Side-chain swaps in a minibinder against bacterial ribonuclease P protein

The starting design is a 73-residue helical minibinder that lies against the protein component of bacterial ribonuclease P, mainly through its first and fourth helices. Its acidic side chains meet basic target residues, while its nonpolar ones cover a hydrophobic patch. All structures and binding effects here are computed, not measured.

Target: MTSYTFTRELRLLTPAQFKSVFNNPLKASSADITLLAISNGQEHPRLGLTVPKRQVKHANQRNRIKRVIRESFRLHQDQIPDADIVVLVRHGCLAMDNAELHCLIEKLWRKLSRRFNG

Starting design, the initial lead: EKEKELKEKYDEILDIFIEIYRESLGISEKEAYKELKKIFSLYNKGSAKEYIKILKKVLIELNFEGLIKYLEQ

Backbone model:
Amino acid sequence: MTSYTFTRELRLLTPAQFKSVFNNPLKASSADITLLAISNGQEHPRLGLTVPKRQVKHANQRNRIKRVIRESFRLHQDQIPDADIVVLVRHGCLAMDNAELHCLIEKLWRKLSRRFNG
Amino acid sequence: EKEKELKEKYDEILDIFIEIYRESLGISEKEAYKELKKIFSLYNKGSAKEYIKILKKVLIELNFEGLIKYLEQ
């Protein structure tokens, strides 16, 4: 049975993959979410999420934020550049509901795409 | 005051590093912390300055200096 879930191919799966993104990345950010990205040579983007406990204390809120971002990534794959992308979340995301988070991350996907094409 | 701010920045670096291991390897938070507990335990017994020095050294040895660079700016 084919699953429509967030597949392994769309994830950063090793610490080395995360590490490579921090080496001179392109940046797209707001006050509360930073995207760091590097071209990956794949035919699709890959996503790594960091929601540090010092930024978002409670696990249910960390999981909520991760779900929103993963869903947005899955839905917008075609407009997101073929890059390895690390998402760094800050505590201000806690004050946002799901609709606000979706709006913010969608804006950031567009900003990142512009920087890759410019 | 500056030492406290620097320590808090390195605590954030450590938290991001732990998140990377948990997310990438599918291991428990306990297992990820086991890898770095020596550093955290040394912090509890030594100065913040010694903790920062050791954490920097470990991250450089693991080729994670980009994370340090990003958060120090």

The first mutant combines E12S, E23Y and F64D. Binder Glu12 grazes the target, Glu23 forms salt bridges with target Lys66 and Arg70, and Phe64 rests on target Pro15 and Lys19. This binder is predicted to engage less tightly than the current lead. No reliable pose emerges; lost charge pairing or lost nonpolar cover could be responsible.

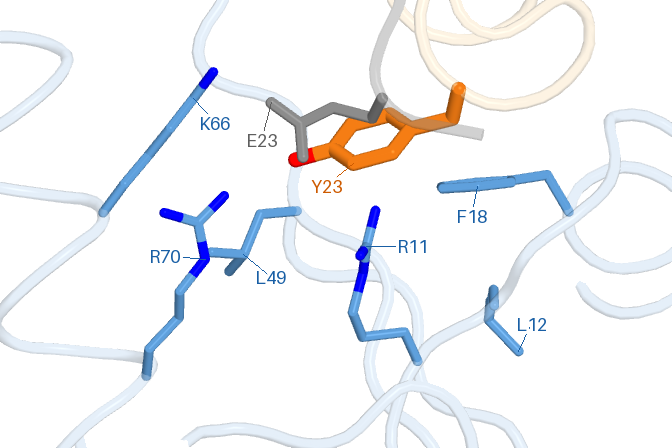
E23Y overlaid on the earlier pose near target Arg11, Lys66 and Arg70, with the old side chain gray, the new orange and target residues blue. Here and below, any dashes link polar atoms that lie close in one sampled model; some don't hold up in repeat predictions, and the text doesn't count them.

I16E replaces an isoleucine lying against target Pro52 and Leu88. The swap sharply decreases predicted affinity. The binder has no dependable placement, probably because burying a carboxylate among nonpolar groups is costly.

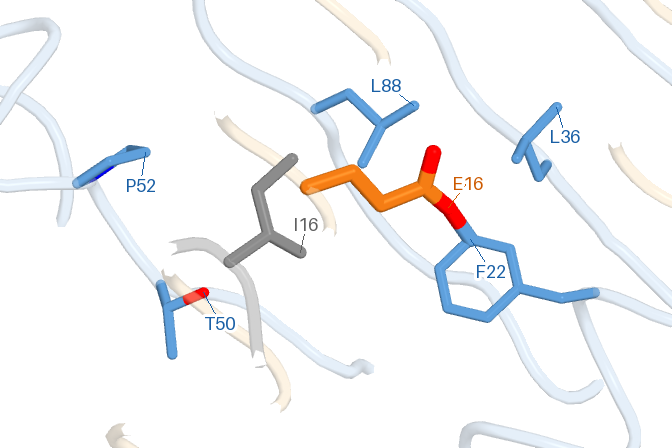
I16E beside target Phe22, Pro52 and Leu88.

Y70I changes a fourth-helix tyrosine touching target Leu36 and Leu88. Modelled engagement improves, and this mutant becomes the current lead. Ile70 meets target Phe22, Pro25 and Leu36, and binder Phe64 also reaches Phe22. A compact, branched side chain seems to fit this hydrophobic surface more snugly.

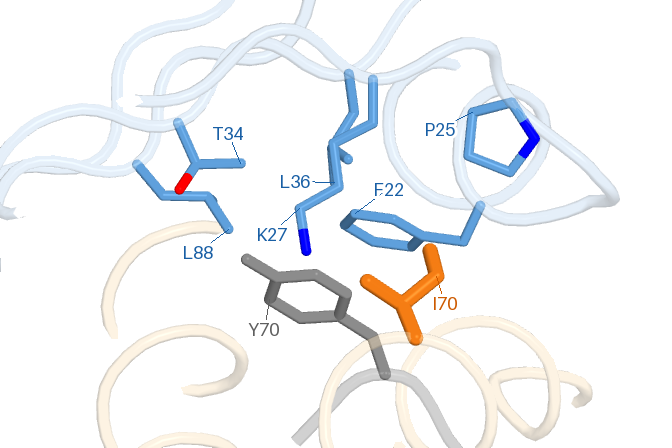
Y70I among target Phe22, Pro25, Leu36 and Leu88.

S24R alters a serine tucked against target Thr14 and Pro15. Predicted binding after the swap is greatly reduced. No convincing pose is found, perhaps because arginine is too long for this close approach and brings positive charge to a basic protein.

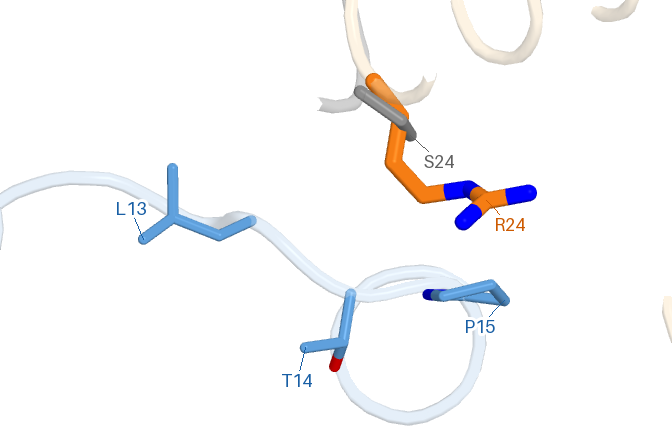
S24R next to target Leu13, Thr14 and Pro15.

I70F exchanges the isoleucine resting on target Phe22, Pro25 and Leu36. The variant is expected to bind more weakly than the current lead. Phe70 returns to the tyrosine's partners, target Leu36 and Leu88, and binder Phe64 leaves target Phe22. This suggests that the ring, more than the hydroxyl, was tyrosine's drawback.

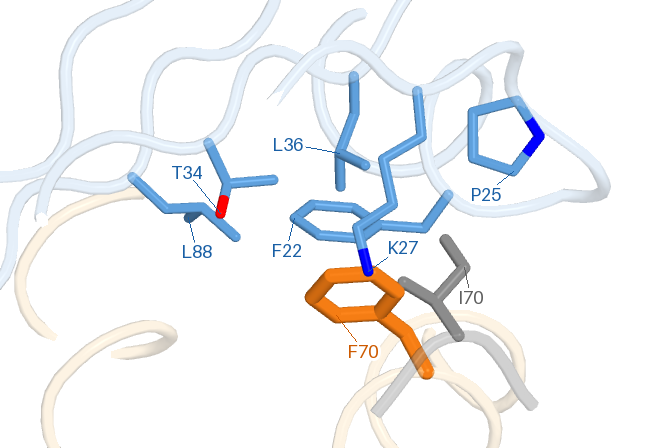
I70F among target Phe22, Pro25, Leu36 and Leu88.

Consider L67E, at a leucine that contacts target Phe22. It greatly worsens computed binding and leaves no trustworthy pose. A charged group is probably a poor substitute for hydrocarbon against that aromatic ring.

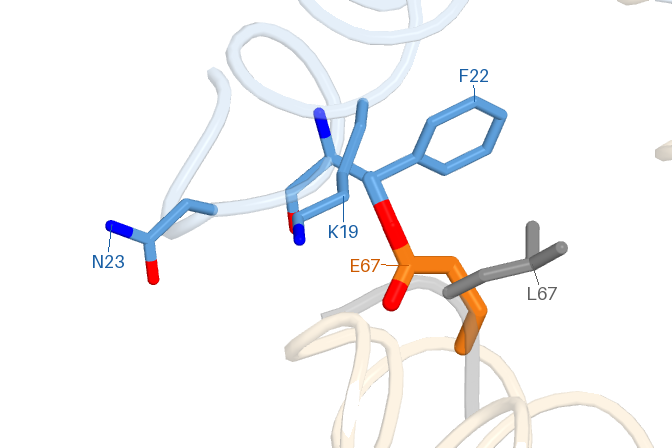
L67E near target Lys19, Phe22 and Asn23.

L25K, I70V and L71M come together. Binder Leu25 shares a backbone hydrogen bond with target Leu13, Ile70 sits on the hydrophobic patch, and Leu71 brushes target Leu88 and Arg90. The mutant is predicted to hold less tightly than the current lead. Val70 keeps isoleucine's partners and Met71 stays marginal, but Lys25 makes no lasting contact. That makes L25K a plausible, unproven cause.

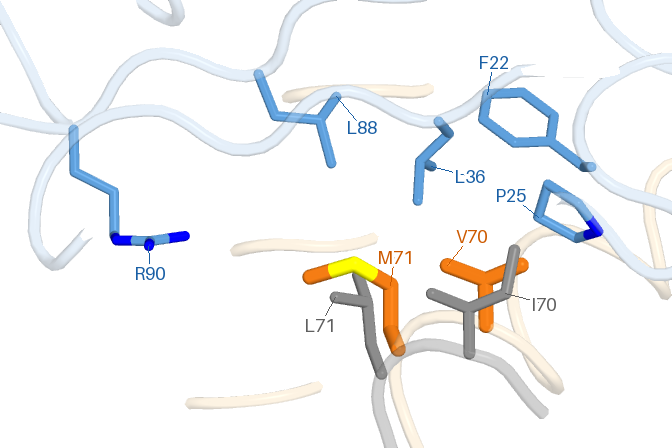
I70V and L71M with target Phe22, Pro25, Leu36 and Leu88.

E12Y replaces a glutamate now salt-bridged to target Arg90. The change increases predicted affinity and is carried forward. Tyr12 lies against target Gln55 and Arg90 and hydrogen-bonds to the backbone of target Val89, while binder Asp15 gains a hydrogen bond to Gln55. Ring packing and hydrogen bonding apparently outweigh the lost ion pair.

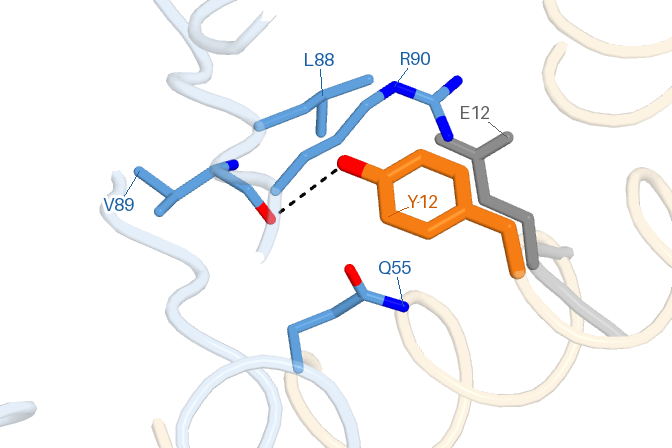
E12Y beside target Gln55, Val89 and Arg90.

The next mutant carries D15Y, R22P and E29Q. Binder Asp15 pairs with target Arg54, Arg22 skims target Lys53, and Glu29 pairs with that lysine. Modelled engagement falls far below that of the current lead, with no credible pose. Proline may disrupt the first helix, and removing the acids may compound the damage.

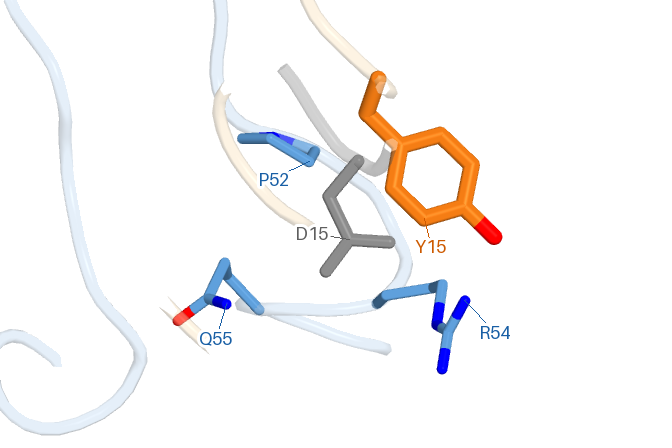
D15Y near target Pro52, Arg54 and Gln55.

L14I, E19P and L62F follow. Binder Leu14 grazes target Arg54, Glu19 lies along target Thr50 to Pro52 and pairs with Lys66, and Leu62 hydrogen-bonds through its backbone to target Lys19. Predicted binding after these swaps is much reduced, and the placement is uncertain. Proline is the likeliest culprit, since it removes a charge and interrupts helical hydrogen bonding, but it is not tested alone.

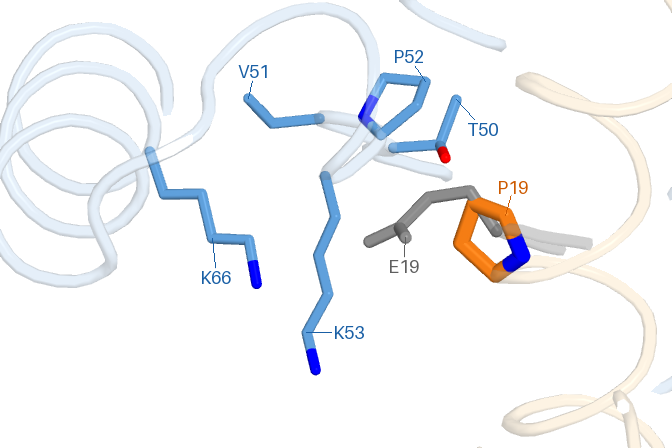
E19P beside target Thr50, Val51, Pro52 and Lys66.

L36Y changes the binder's own Leu36, a second-helix residue with no persistent target contact. The variant is expected to bind on par with the current lead, which stays. The tyrosine likewise stays clear of the target, probably explaining the indifference.

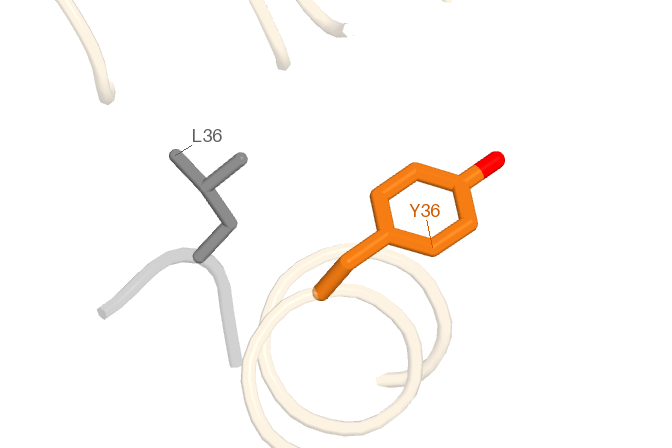
L36Y with the old binder overlaid on the new pose and no target residue near enough to draw.

Take S24T, F40S and N63G together. Binder Ser24 touches target Thr14, Pro15 and Phe18, Phe40 has no stable target partner, and Asn63 brushes target Lys19. The set improves computed binding and becomes the current lead. Thr24 adds target Leu13 to serine's partners, while the other positions gain nothing. Threonine's methyl may fill a small gap, although either loop swap could contribute.

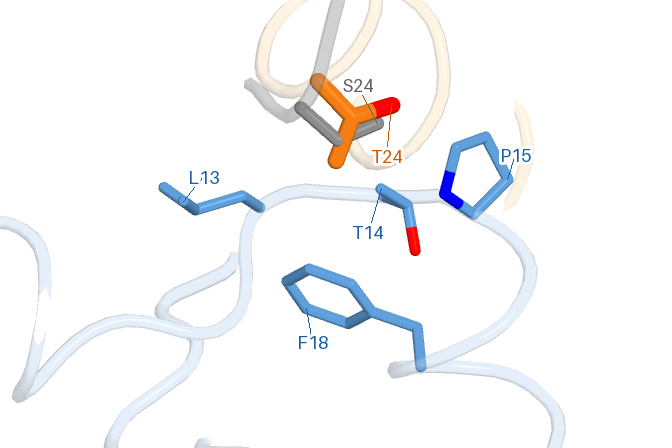
S24T against target Leu13, Thr14, Pro15 and Phe18.

G63W replaces the new loop glycine, which only just reaches target Lys19. This binder is predicted to engage far less tightly than the current lead. Trp63 lies on target Pro15 and Lys19, but binder Leu62 loses its hydrogen bond to Lys19, and binder Ile16 and Ile20 lose target Pro52 and Pro15, respectively. The bulky ring probably shifts the binder out of its seat.

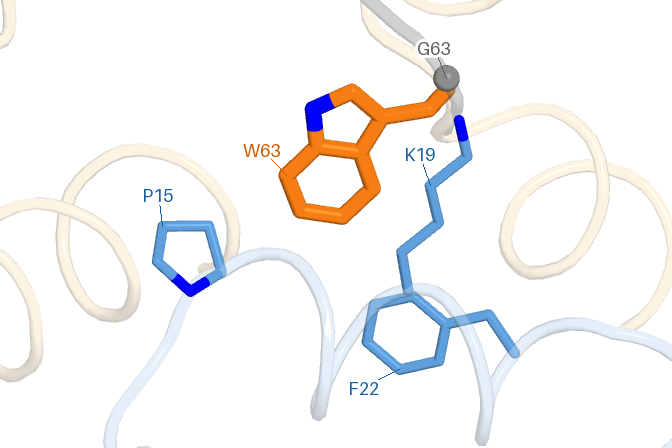
G63W near target Pro15, Lys19 and Phe22.

Another mutant joins Y12D, L14Y and L67W. Binder Tyr12 contacts target Gln55, Val89 and Arg90, Leu14 skims target Arg54, and Leu67 meets target Phe22. Together the swaps steeply decrease predicted affinity. Asp12 touches target Pro52 and hydrogen-bonds to Gln55 but gives up Val89 and Arg90. Tyr14 and Trp67 keep the old partners, while binder Ile70 loses target Leu36. Both the missing ring and crowding by tryptophan may matter.

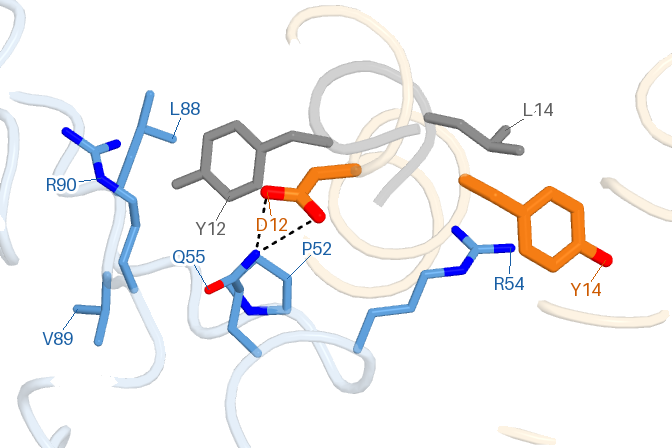
Y12D and L14Y with target Arg54, Gln55, Val89 and Arg90.

I16T, T24L and G63Q alter the isoleucine on target Pro52 and Leu88, the threonine by target Pro15 and Phe18, and the glycine near target Lys19. Modelled engagement is greatly reduced. Leu24 keeps threonine's partners and Gln63 hydrogen-bonds to Lys19, but Thr16 scarcely reaches the target. Lost nonpolar packing there would agree with I16E, though the effects cannot be separated.

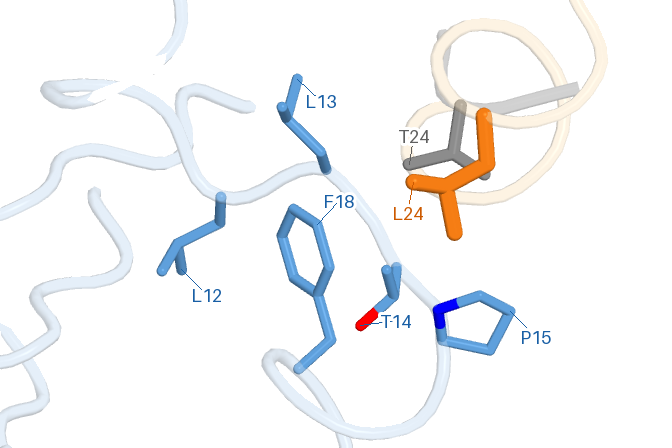
T24L against target Leu13, Thr14, Pro15 and Phe18.

Y12E, D15E and E65K change the tyrosine on target Gln55, Val89 and Arg90, the aspartate on target Pro52, Arg54 and Gln55, and a glutamate outside the interface. Predicted binding after these swaps is reduced. Glu12 regains the Arg90 salt bridge, Glu15 keeps Pro52 and Arg54 but loses Gln55, and Lys65 finds no target partner. Undoing E12Y plausibly explains much of the loss.

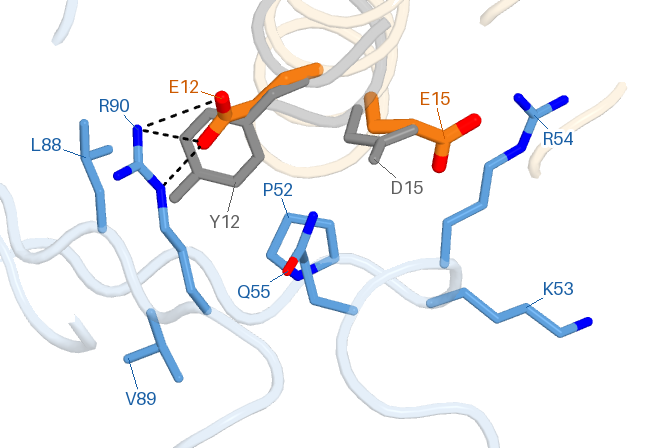
D15E and Y12E with target Pro52, Arg54, Gln55 and Arg90.

The best design overall carries E12Y, S24T, F40S, N63G and Y70I. Its interface is modelled with confidence, and its predicted binding is far better than that of the start.

Final design: EKEKELKEKYDYILDIFIEIYRETLGISEKEAYKELKKISSLYNKGSAKEYIKILKKVLIELGFEGLIKILEQ

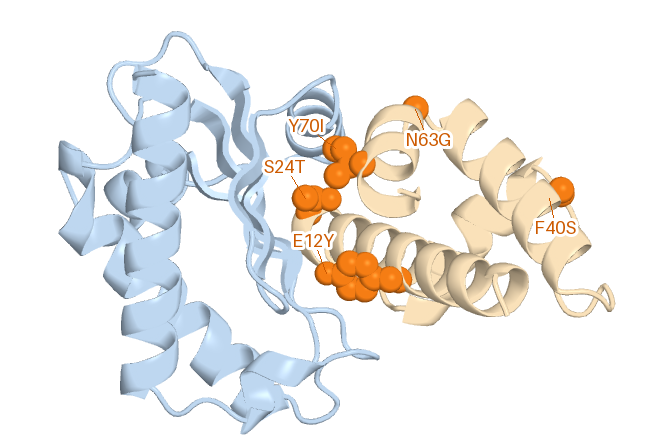
The final complex, with the target pale blue, the binder pale orange and side chains that differ from the start as orange spheres.

The predictions favor a nonpolar center, with binder Ile16, Ile20, Phe64, Leu67 and Ile70 covering target Phe18, Phe22, Pro25, Leu36, Pro52 and Leu88. They prefer isoleucine to an aromatic ring at binder position 70, and tyrosine to an acid at position 12. Around this center, binder Asp15, Glu19, Glu23 and Glu29 pair with target Arg54, Lys66 and Lys53, although these acids are only ever changed alongside other swaps. Small residues appear to suit binder positions 24 and 63, near target Pro15 and Lys19. The predictions argue against glutamate at 16 or 67, arginine at 24, tryptophan at 63 and, less certainly, proline within the first helix.